User: My target is a GNAT family N-acetyltransferase from Vibrionales, possibly one domain of it: MLKIKIDLHKEEISWVTEIRQLNSDILHRHILPKLQHHSYLIDFEFNERESIGTIVSGNGNTLGHFTLL
My starting antibody Fv is: VH: QVQLVQSGAEVKKPGASVKVSCKASGYTFKSYNIHWVRQAPGQGLEWMGRIEPLFGATKYAPRLQDRVTMTRDTSTSTVYMELSSLRSEDTAVYYCARFDDTPDNYFAYWGQGTTVTVSS VL: DVVMTQSPLSLPVTLGQPASISCKSSQSPPYYDPAKYFNWFQQRPGQSPRRLIYEGSKRLSGVPDRFSGSGSGTDFTLKISRVEAEDVGVYYCMQSSPKGLTFGQGTRLEIK

Co-folded model of the target and the binder:
């Protein structure tokens, strides 16, 4: 189990959760229910060196971040 | 008021590098991505890439990813775009931009542009 | 890679007459409404571009209602109902995604 911290900028929330592996489907399941509105076209970019991921909208803007703990 | 102020014009020789700065003001710098878009004389707009300023995460256009590097300095609210191995076809106006995508604000904010001329 | 193709590339128009610009995307995105990520920009001579239309058909505040956007799938259209002198410039379609932005090659609108 991996521990991740997820931060959503516009929603102003942060939480920690446990996941079996770091992949797009699992991240979608944890993140989509917490997004306040509308666009569900999101993608994830992860930098293994810094252990930081970004949550990117369909408009190419950053919605938030996630980090491996 | 959101402002993006870019560094001045540059003249470079083929094979050199250029680094253009874009200083942001009037908003929380870390909260918004900065995109770079260039425009060759008489040509259209070409997206070069973007940088997320909180952690410095980048995404580059595939055509340019071997030659472009974007960085930021959060203490000065400034992003930088560096293009290496310059060619004459890199002669263009280079813009930094912030594109909003909220339901009540879809404005685009552009820097004034930086002319880069590559000539022998 | 997505390619955005505009037509016409040059559009001379008589003042007061309508103008229409087409933009076609090489790919229809499989997971979402393509209109949601489709935009029109205007670049007046000597100025930075500005966004006119977002989500395929919605005008930004301050954009005159003579501008309208429409379309679906891969085909989008910008219309100006009556061209005014201030409308001179280059018009770009743009499609966004998490992987980046793609502009059309531009349509130069001129008064003839």
């Amino acid at each position: 189990m991996l521990k991740i911290k997820i931060d959503l900028h516009k929603e102003e929330i942060s939480w920690v959760t446990e996941i079996r592996q770091l992949n797009s489907d699992i991240l979608h399941r944890h993140i989509l229910p917490k997004l306040q509105h509308h666009s569900y076209l999101i993608d994830f970019e992860f930098n293994e060196r810094e252990s930081i991921g970004t949550i990117v909208s369909g408009n190419g803007n950053t919605l938030g971040h996630f980090t491996l703990l | 008021q959101v402002q993006l102020v870019q560094s001045g014009a540059e003249v470079k020789k083929p094979g050199a590098s250029v680094k253009v700065s874009c200083k942001a003001s009037g908003y929380t710098f870390k909260s918004y991505n900065i995109h770079w878009v260039r425009q060759a004389p008489g040509q259209g707009l070409e997206w070069m890439g973007r940088i997320e300023p909180l952690f410095g995460a980048t995404k580059y256009a595939p055509r340019l990813q071997d030659r472009v590097t974007m960085t930021r300095d959060t203490s000065t609210s400034t992003v930088y775009m560096e293009l290496s191995s310059l060619r004459s076809e890199d002669t263009a106006v280079y813009y930094c931009a912030r594109f909003d995508d909220t339901p009540d604000n879809y404005f685009a904010y552009w820097g004034q542009g930086t002319t880069v001329t590559v000539s022998s | 890679d997505v390619v955005m193709t505009q037509s016409p590339l040059s559009l001379p128009v008589t003042l007061g007459q309508p103008a229409s610009i087409s933009c076609k995307s090489s790919q229809s995105p499989p997971y979402y409404d393509p209109a949601k990520y489709f935009n029109w920009f205007q670049q007046r001579p000597g100025q930075s571009p500005r966004r006119l239309i977002y989500e395929g058909s919605k005008r930004l505040s301050g954009v005159p209602d003579r501008f309208s956007g429409s379309g679906s799938g891969t085909d989008f259209t910008l219309k100006i109902s009556r061209v005014e002198a201030e409308d001179v410039g280059v018009y770009y379609c743009m499609q966004s995604s998490p992987k980046g932005l793609t502009f059309g090659q531009g349509t130069r609108l001129e008064i003839k």
What is the site like?

Reply: It combines strand residues, including D43, E45, V56 and H65, with loop residues H9, K10, S39 to L41 and G58 to T62. All structures and binding outcomes here are computed, and none comes from an assay. Binder residues carry HC or LC for heavy or light chain, and unprefixed residues are the target's. Numbering is sequential along each chain.

User: With the starting design as the baseline, what is the expected effect of LC P98V?

Reply: It is expected to diminish binding. Valine removes proline's backbone constraint in CDR-L3, but neither design can be placed reliably on the target, so contacts cannot explain the loss.

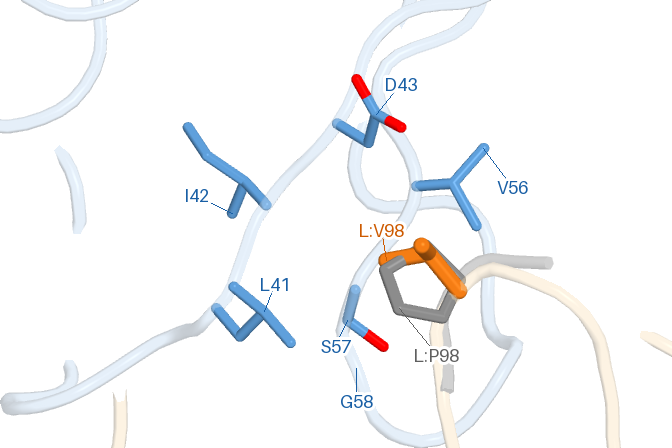
LC P98V near target L41, D43 and V56, with the old side chain gray, the new one orange and target residues blue. The close-ups each come from a single predicted structure, whose polar contacts are dashed; the discussion ignores those that don't recur across predictions.

User: If I introduce LC P98M instead, does binding go down?

Reply: Yes, predicted binding drops, and the placement remains uncertain. Both a branched and a flexible hydrophobic residue trail proline, suggesting that its ring suits this loop.

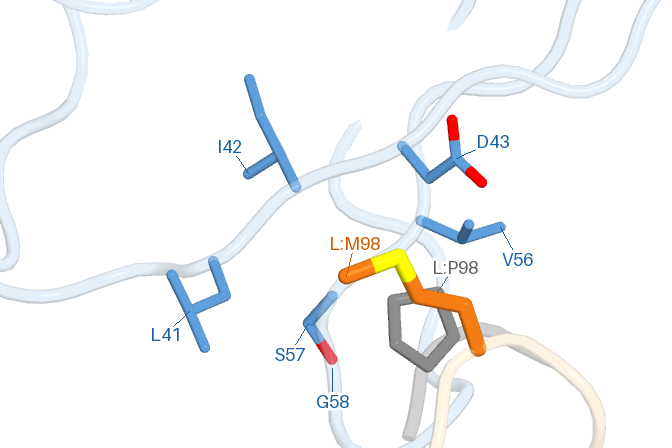
LC P98M near target L41, D43 and V56.

User: Could HC F29S, HC Y32N and HC T102N together cost the binder some grip?

Reply: No, the modelled grip tightens, and this becomes the baseline. A credible binding pose emerges. In CDR-H1, HC S29 makes no lasting target contact and HC N32 grazes N61, while HC N102 in CDR-H3 just reaches K10. Replacing two aromatics with small polar residues may help through loop shape, but this design cannot separate the three changes.

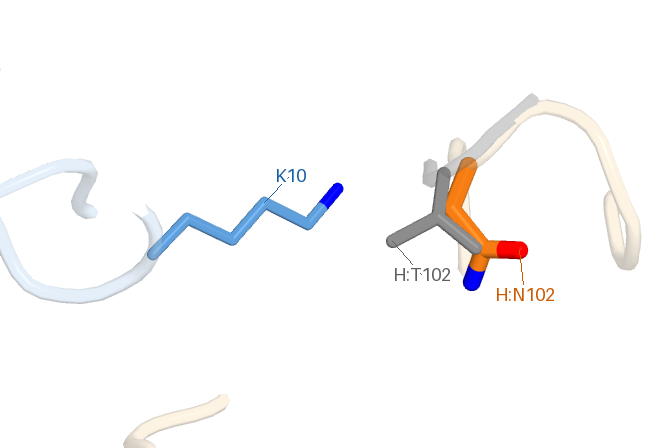
HC T102N beside target K10.

User: Would LC S96M be an affinity-maturing change?

Reply: No, it sharply erodes predicted affinity. LC S96 in CDR-L3 hydrogen-bonds to the G58 backbone and rests against N59. Methionine leaves no dependable pose, probably because it lacks the hydroxyl and needs more room beside the target loop.

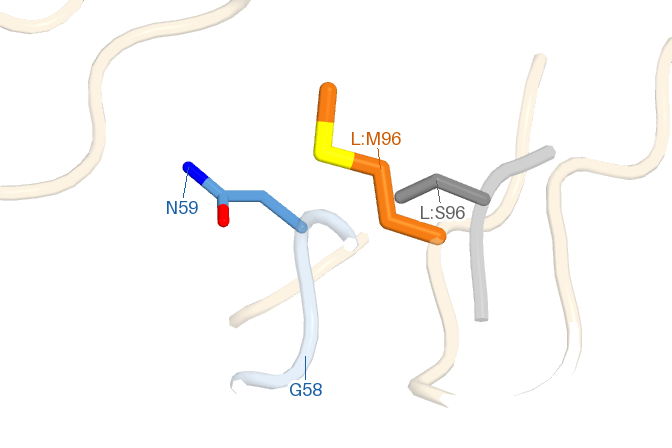
LC S96M beside target G58 and N59.

User: Tighter or looser binding after LC Y37V?

Reply: Much looser, by prediction. This CDR-L1 tyrosine hydrogen-bonds to the L41 backbone and lies against L41, G58 and N59. Valine has neither its reach nor its hydroxyl, which may be why the placement becomes uncertain.

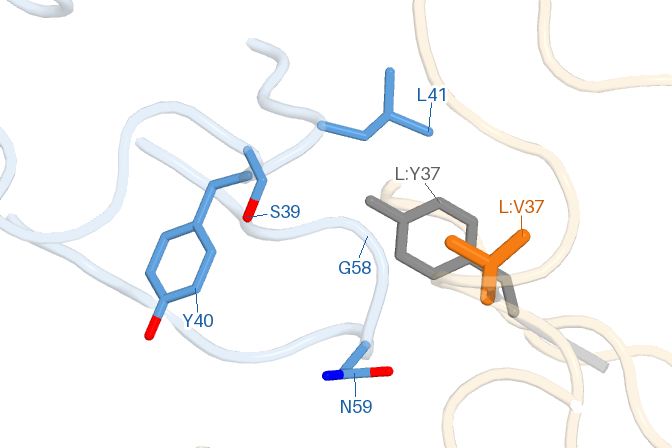
LC Y37V near target L41, G58 and N59.

User: Is the reversion HC S29F likely to hurt the interaction?

Reply: Yes, it is predicted to hurt, and the pose is no longer clear. This isolates HC S29 as useful to the baseline. Since the serine has no stable target contact, its benefit is presumably indirect, perhaps through the shape of CDR-H1.

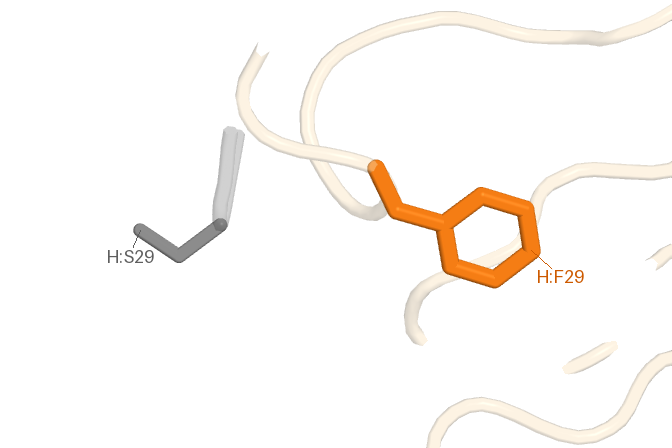
HC S29F laid onto the baseline pose, with no target residue close enough to draw.

User: What should I expect from HC N33Q, HC K59R and HC D101Y together?

Reply: Binding is expected to fall steeply, with no well-defined pose. In the baseline, HC N33 in CDR-H1 hydrogen-bonds to T62 and the G60 backbone, HC D101 in CDR-H3 bonds to N59 and N61, and HC K59 in CDR-H2 brushes E45. Larger side chains may disrupt this polar network, though no single change can be blamed.

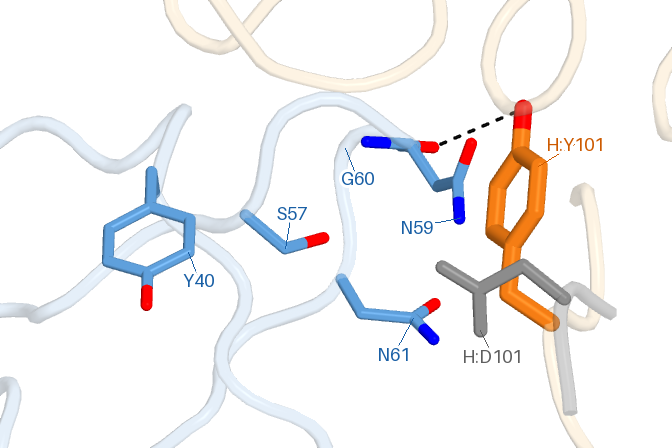
HC D101Y near target Y40, N59 and N61.

User: If I combine HC H35Y, HC A57S and HC D101S, does binding go down?

Reply: Yes, computed binding drops a long way, and the placement is unreliable. HC H35 in CDR-H1 and HC A57 in CDR-H2 only skim G60 and T54, respectively. Losing the HC D101 carboxylate is a plausible cause, but so is added bulk at HC 35.

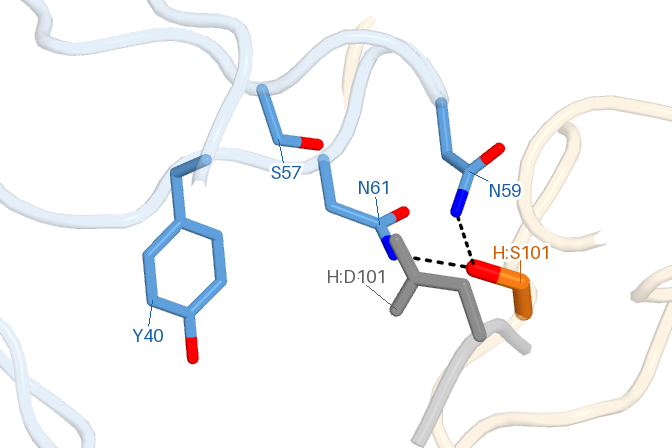
HC D101S near target Y40, N59 and N61.

User: Could HC S29F, HC K30T and HC N32Y loosen the grip?

Reply: Yes, the predicted grip loosens, leaving the pose unresolved. Of these baseline residues, only HC N32 reaches the target, lightly, at N61. The result fits that of HC S29F alone, so it says little about the other two changes.

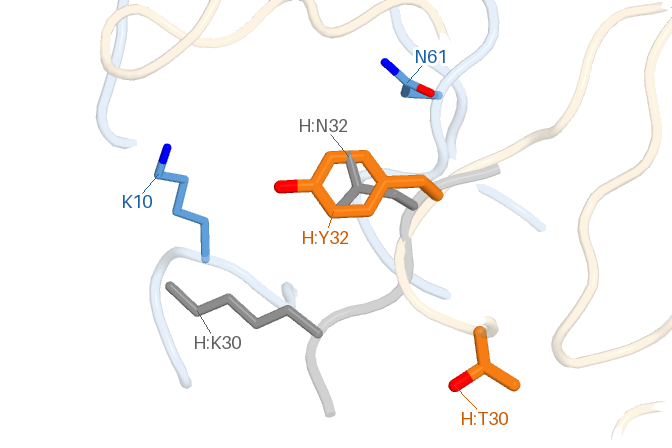
HC N32Y and HC K30T with target K10 and N61.

User: Would HC D101G alone mature affinity?

Reply: No, modelled affinity erodes, and no clear pose remains. Glycine has no side chain to accept hydrogen bonds from the N59 and N61 amides, and it may also make CDR-H3 more mobile. This single change supports keeping the aspartate.

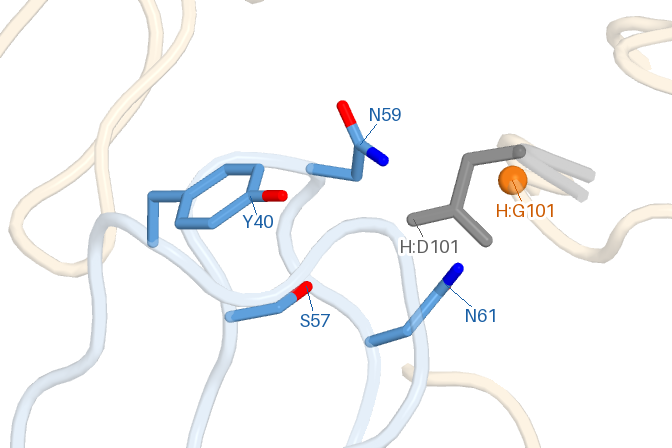
HC D101G near target Y40, N59 and N61.

User: Tighter or looser with HC N32H, HC F55N and LC P98N?

Reply: Far looser in the prediction, with no trustworthy placement. In the baseline, HC N32 grazes N61, HC F55 in CDR-H2 leans on I52 and H65, and LC P98 nestles among L41, D43 and V56 to G58. Turning two packing rings into polar amides probably costs nonpolar contact, though the individual effects are unknown.

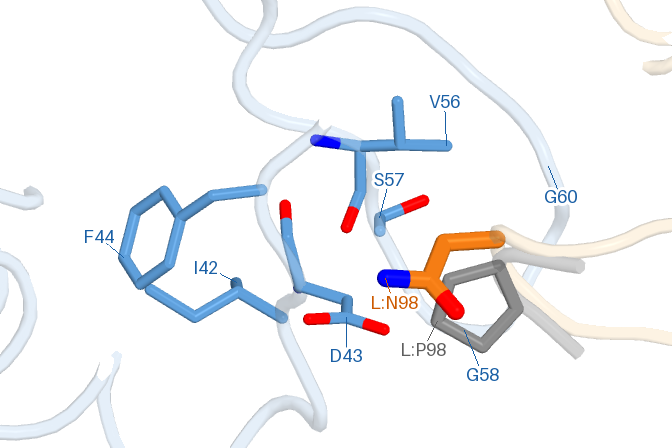
LC P98N laid onto the baseline pose, near target D43, V56 and G58.

User: Is LC Y32F likely to hurt the interaction?

Reply: Yes, it is predicted to hurt badly. LC Y32 in CDR-L1 sits against L41, whereas the phenylalanine design has no settled pose. Only a hydroxyl is removed, and it shows no hydrogen bond to the target, so the contacts do not explain this loss.

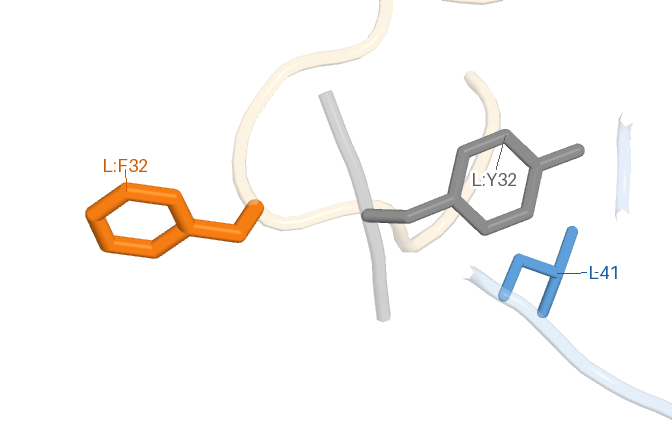
LC Y32F laid onto the baseline pose, beside target L41.

User: What is the expected effect of LC Y37D?

Reply: It is expected to weaken binding, and the pose becomes doubtful. Aspartate is probably too short to cover L41, G58 and N59 or reproduce tyrosine's bond to the L41 backbone. As with valine, the missing ring and hydroxyl are the likely cause.

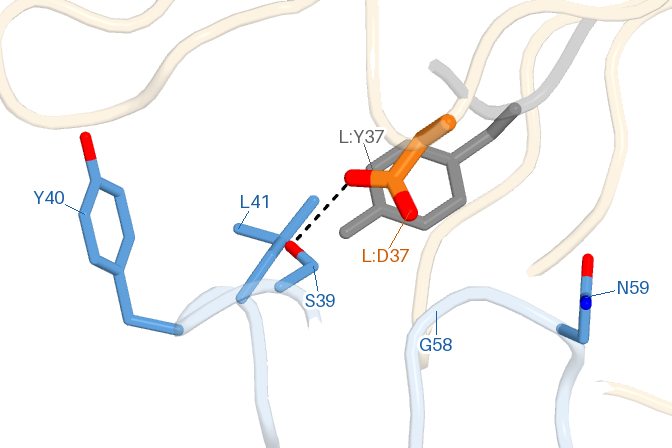
LC Y37D near target L41, G58 and N59.

User: If I introduce HC F55Y, does binding go down?

Reply: No, predicted binding goes up, making this the baseline. Tyrosine keeps the ring contacts with I52 and H65, and nearby HC E52 gains a hydrogen bond to H65. The benefit may come from a local adjustment of CDR-H2, since the new hydroxyl shows no target bond itself.

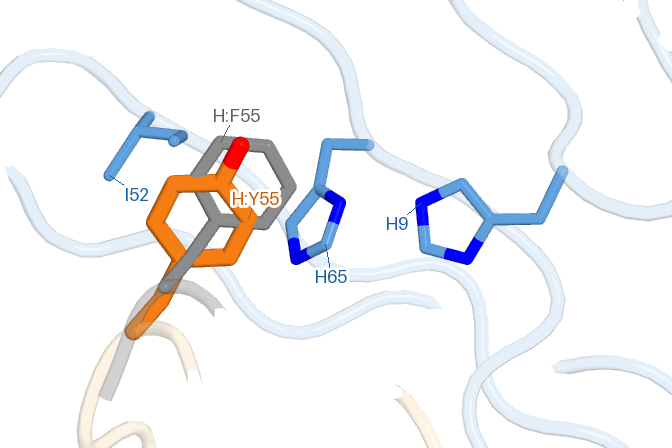
HC F55Y near target H9, I52 and H65.

User: Could LC S97T cost some grip?

Reply: Yes, the computed grip loosens greatly. Both residues make a backbone-to-backbone hydrogen bond from CDR-L3 to G58. Elsewhere, LC Y32 gains contact with S39 and Y40, but HC E52 loses its bond to H65 and HC D101 its bond to N59. The extra methyl may nudge the binder enough to strain those heavy-chain contacts.

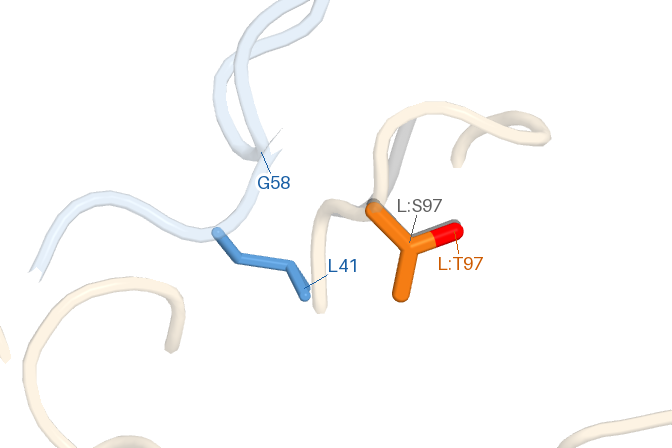
LC S97T beside target L41 and G58.

User: Would HC N33D count as affinity-maturing?

Reply: Yes, predicted affinity improves, and the change joins the baseline. The asparagine hydrogen-bonds to T62 and the G60 backbone, and through its own backbone to N61. Aspartate instead lies against N61 and T62, bonding to both the side chain and backbone of T62, which plausibly suit a carboxylate as donors.

The pose also shifts. HC K30 gains a salt bridge with E12, HC H35 a hydrogen bond to N61, and HC R50 contact with V56. These gains apparently outweigh losing the HC E52 bond to H65, the LC P98 contact with I42 and the LC K99 salt bridge with D43.

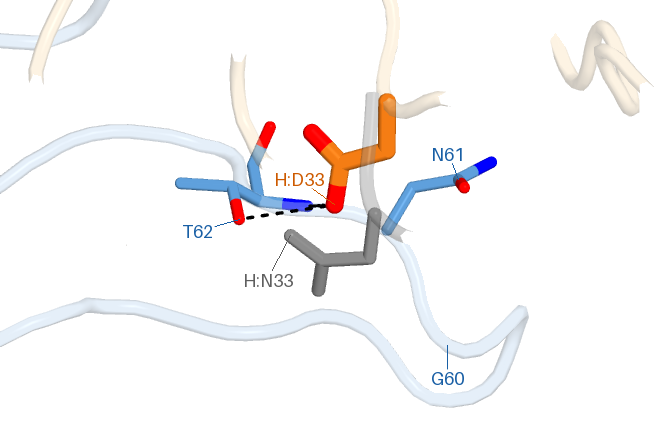
HC N33D beside target G60, N61 and T62.

User: Which design is best overall?

Reply: The one carrying HC F29S, HC Y32N, HC N33D, HC F55Y and HC T102N, with the light chain unchanged: VH: QVQLVQSGAEVKKPGASVKVSCKASGYTSKSNDIHWVRQAPGQGLEWMGRIEPLYGATKYAPRLQDRVTMTRDTSTSTVYMELSSLRSEDTAVYYCARFDDNPDNYFAYWGQGTTVTVSS VL: DVVMTQSPLSLPVTLGQPASISCKSSQSPPYYDPAKYFNWFQQRPGQSPRRLIYEGSKRLSGVPDRFSGSGSGTDFTLKISRVEAEDVGVYYCMQSSPKGLTFGQGTRLEIK
It is predicted to bind far better than the start, with moderate confidence in its interface.

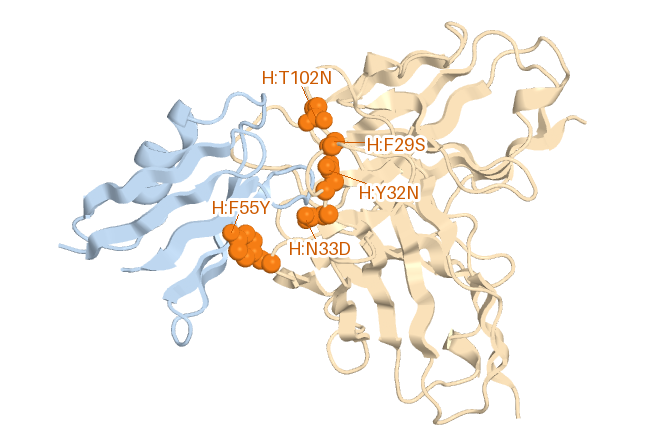
The whole final complex, with the target pale blue, the binder pale orange and side chains that differ from the start as orange spheres.

User: What does this target want from a binder?

Reply: The predictions favor compact polar partners around its G58 to T62 loop: HC D33 for T62, HC D101 for N59 and N61, HC H35 for N61, and LC S96 and LC S97 for the G58 backbone. HC R50 adds a bond to the G60 backbone.

Rings flank that network, with LC Y37 at L41, LC P98 between L41 and V56, and HC Y55 against H9 and H65. Complementary charges pair HC K30 with E12, HC K59 with E45 and HC D101 with K10, though no design isolates those salt bridges.

The predictions also favor serine over phenylalanine at HC 29 and tyrosine over phenylalanine at LC 32, for reasons the contacts leave open. They argue against enlarging LC S96 or LC S97, shortening LC Y37, replacing LC P98 or removing the carboxylate of HC D101.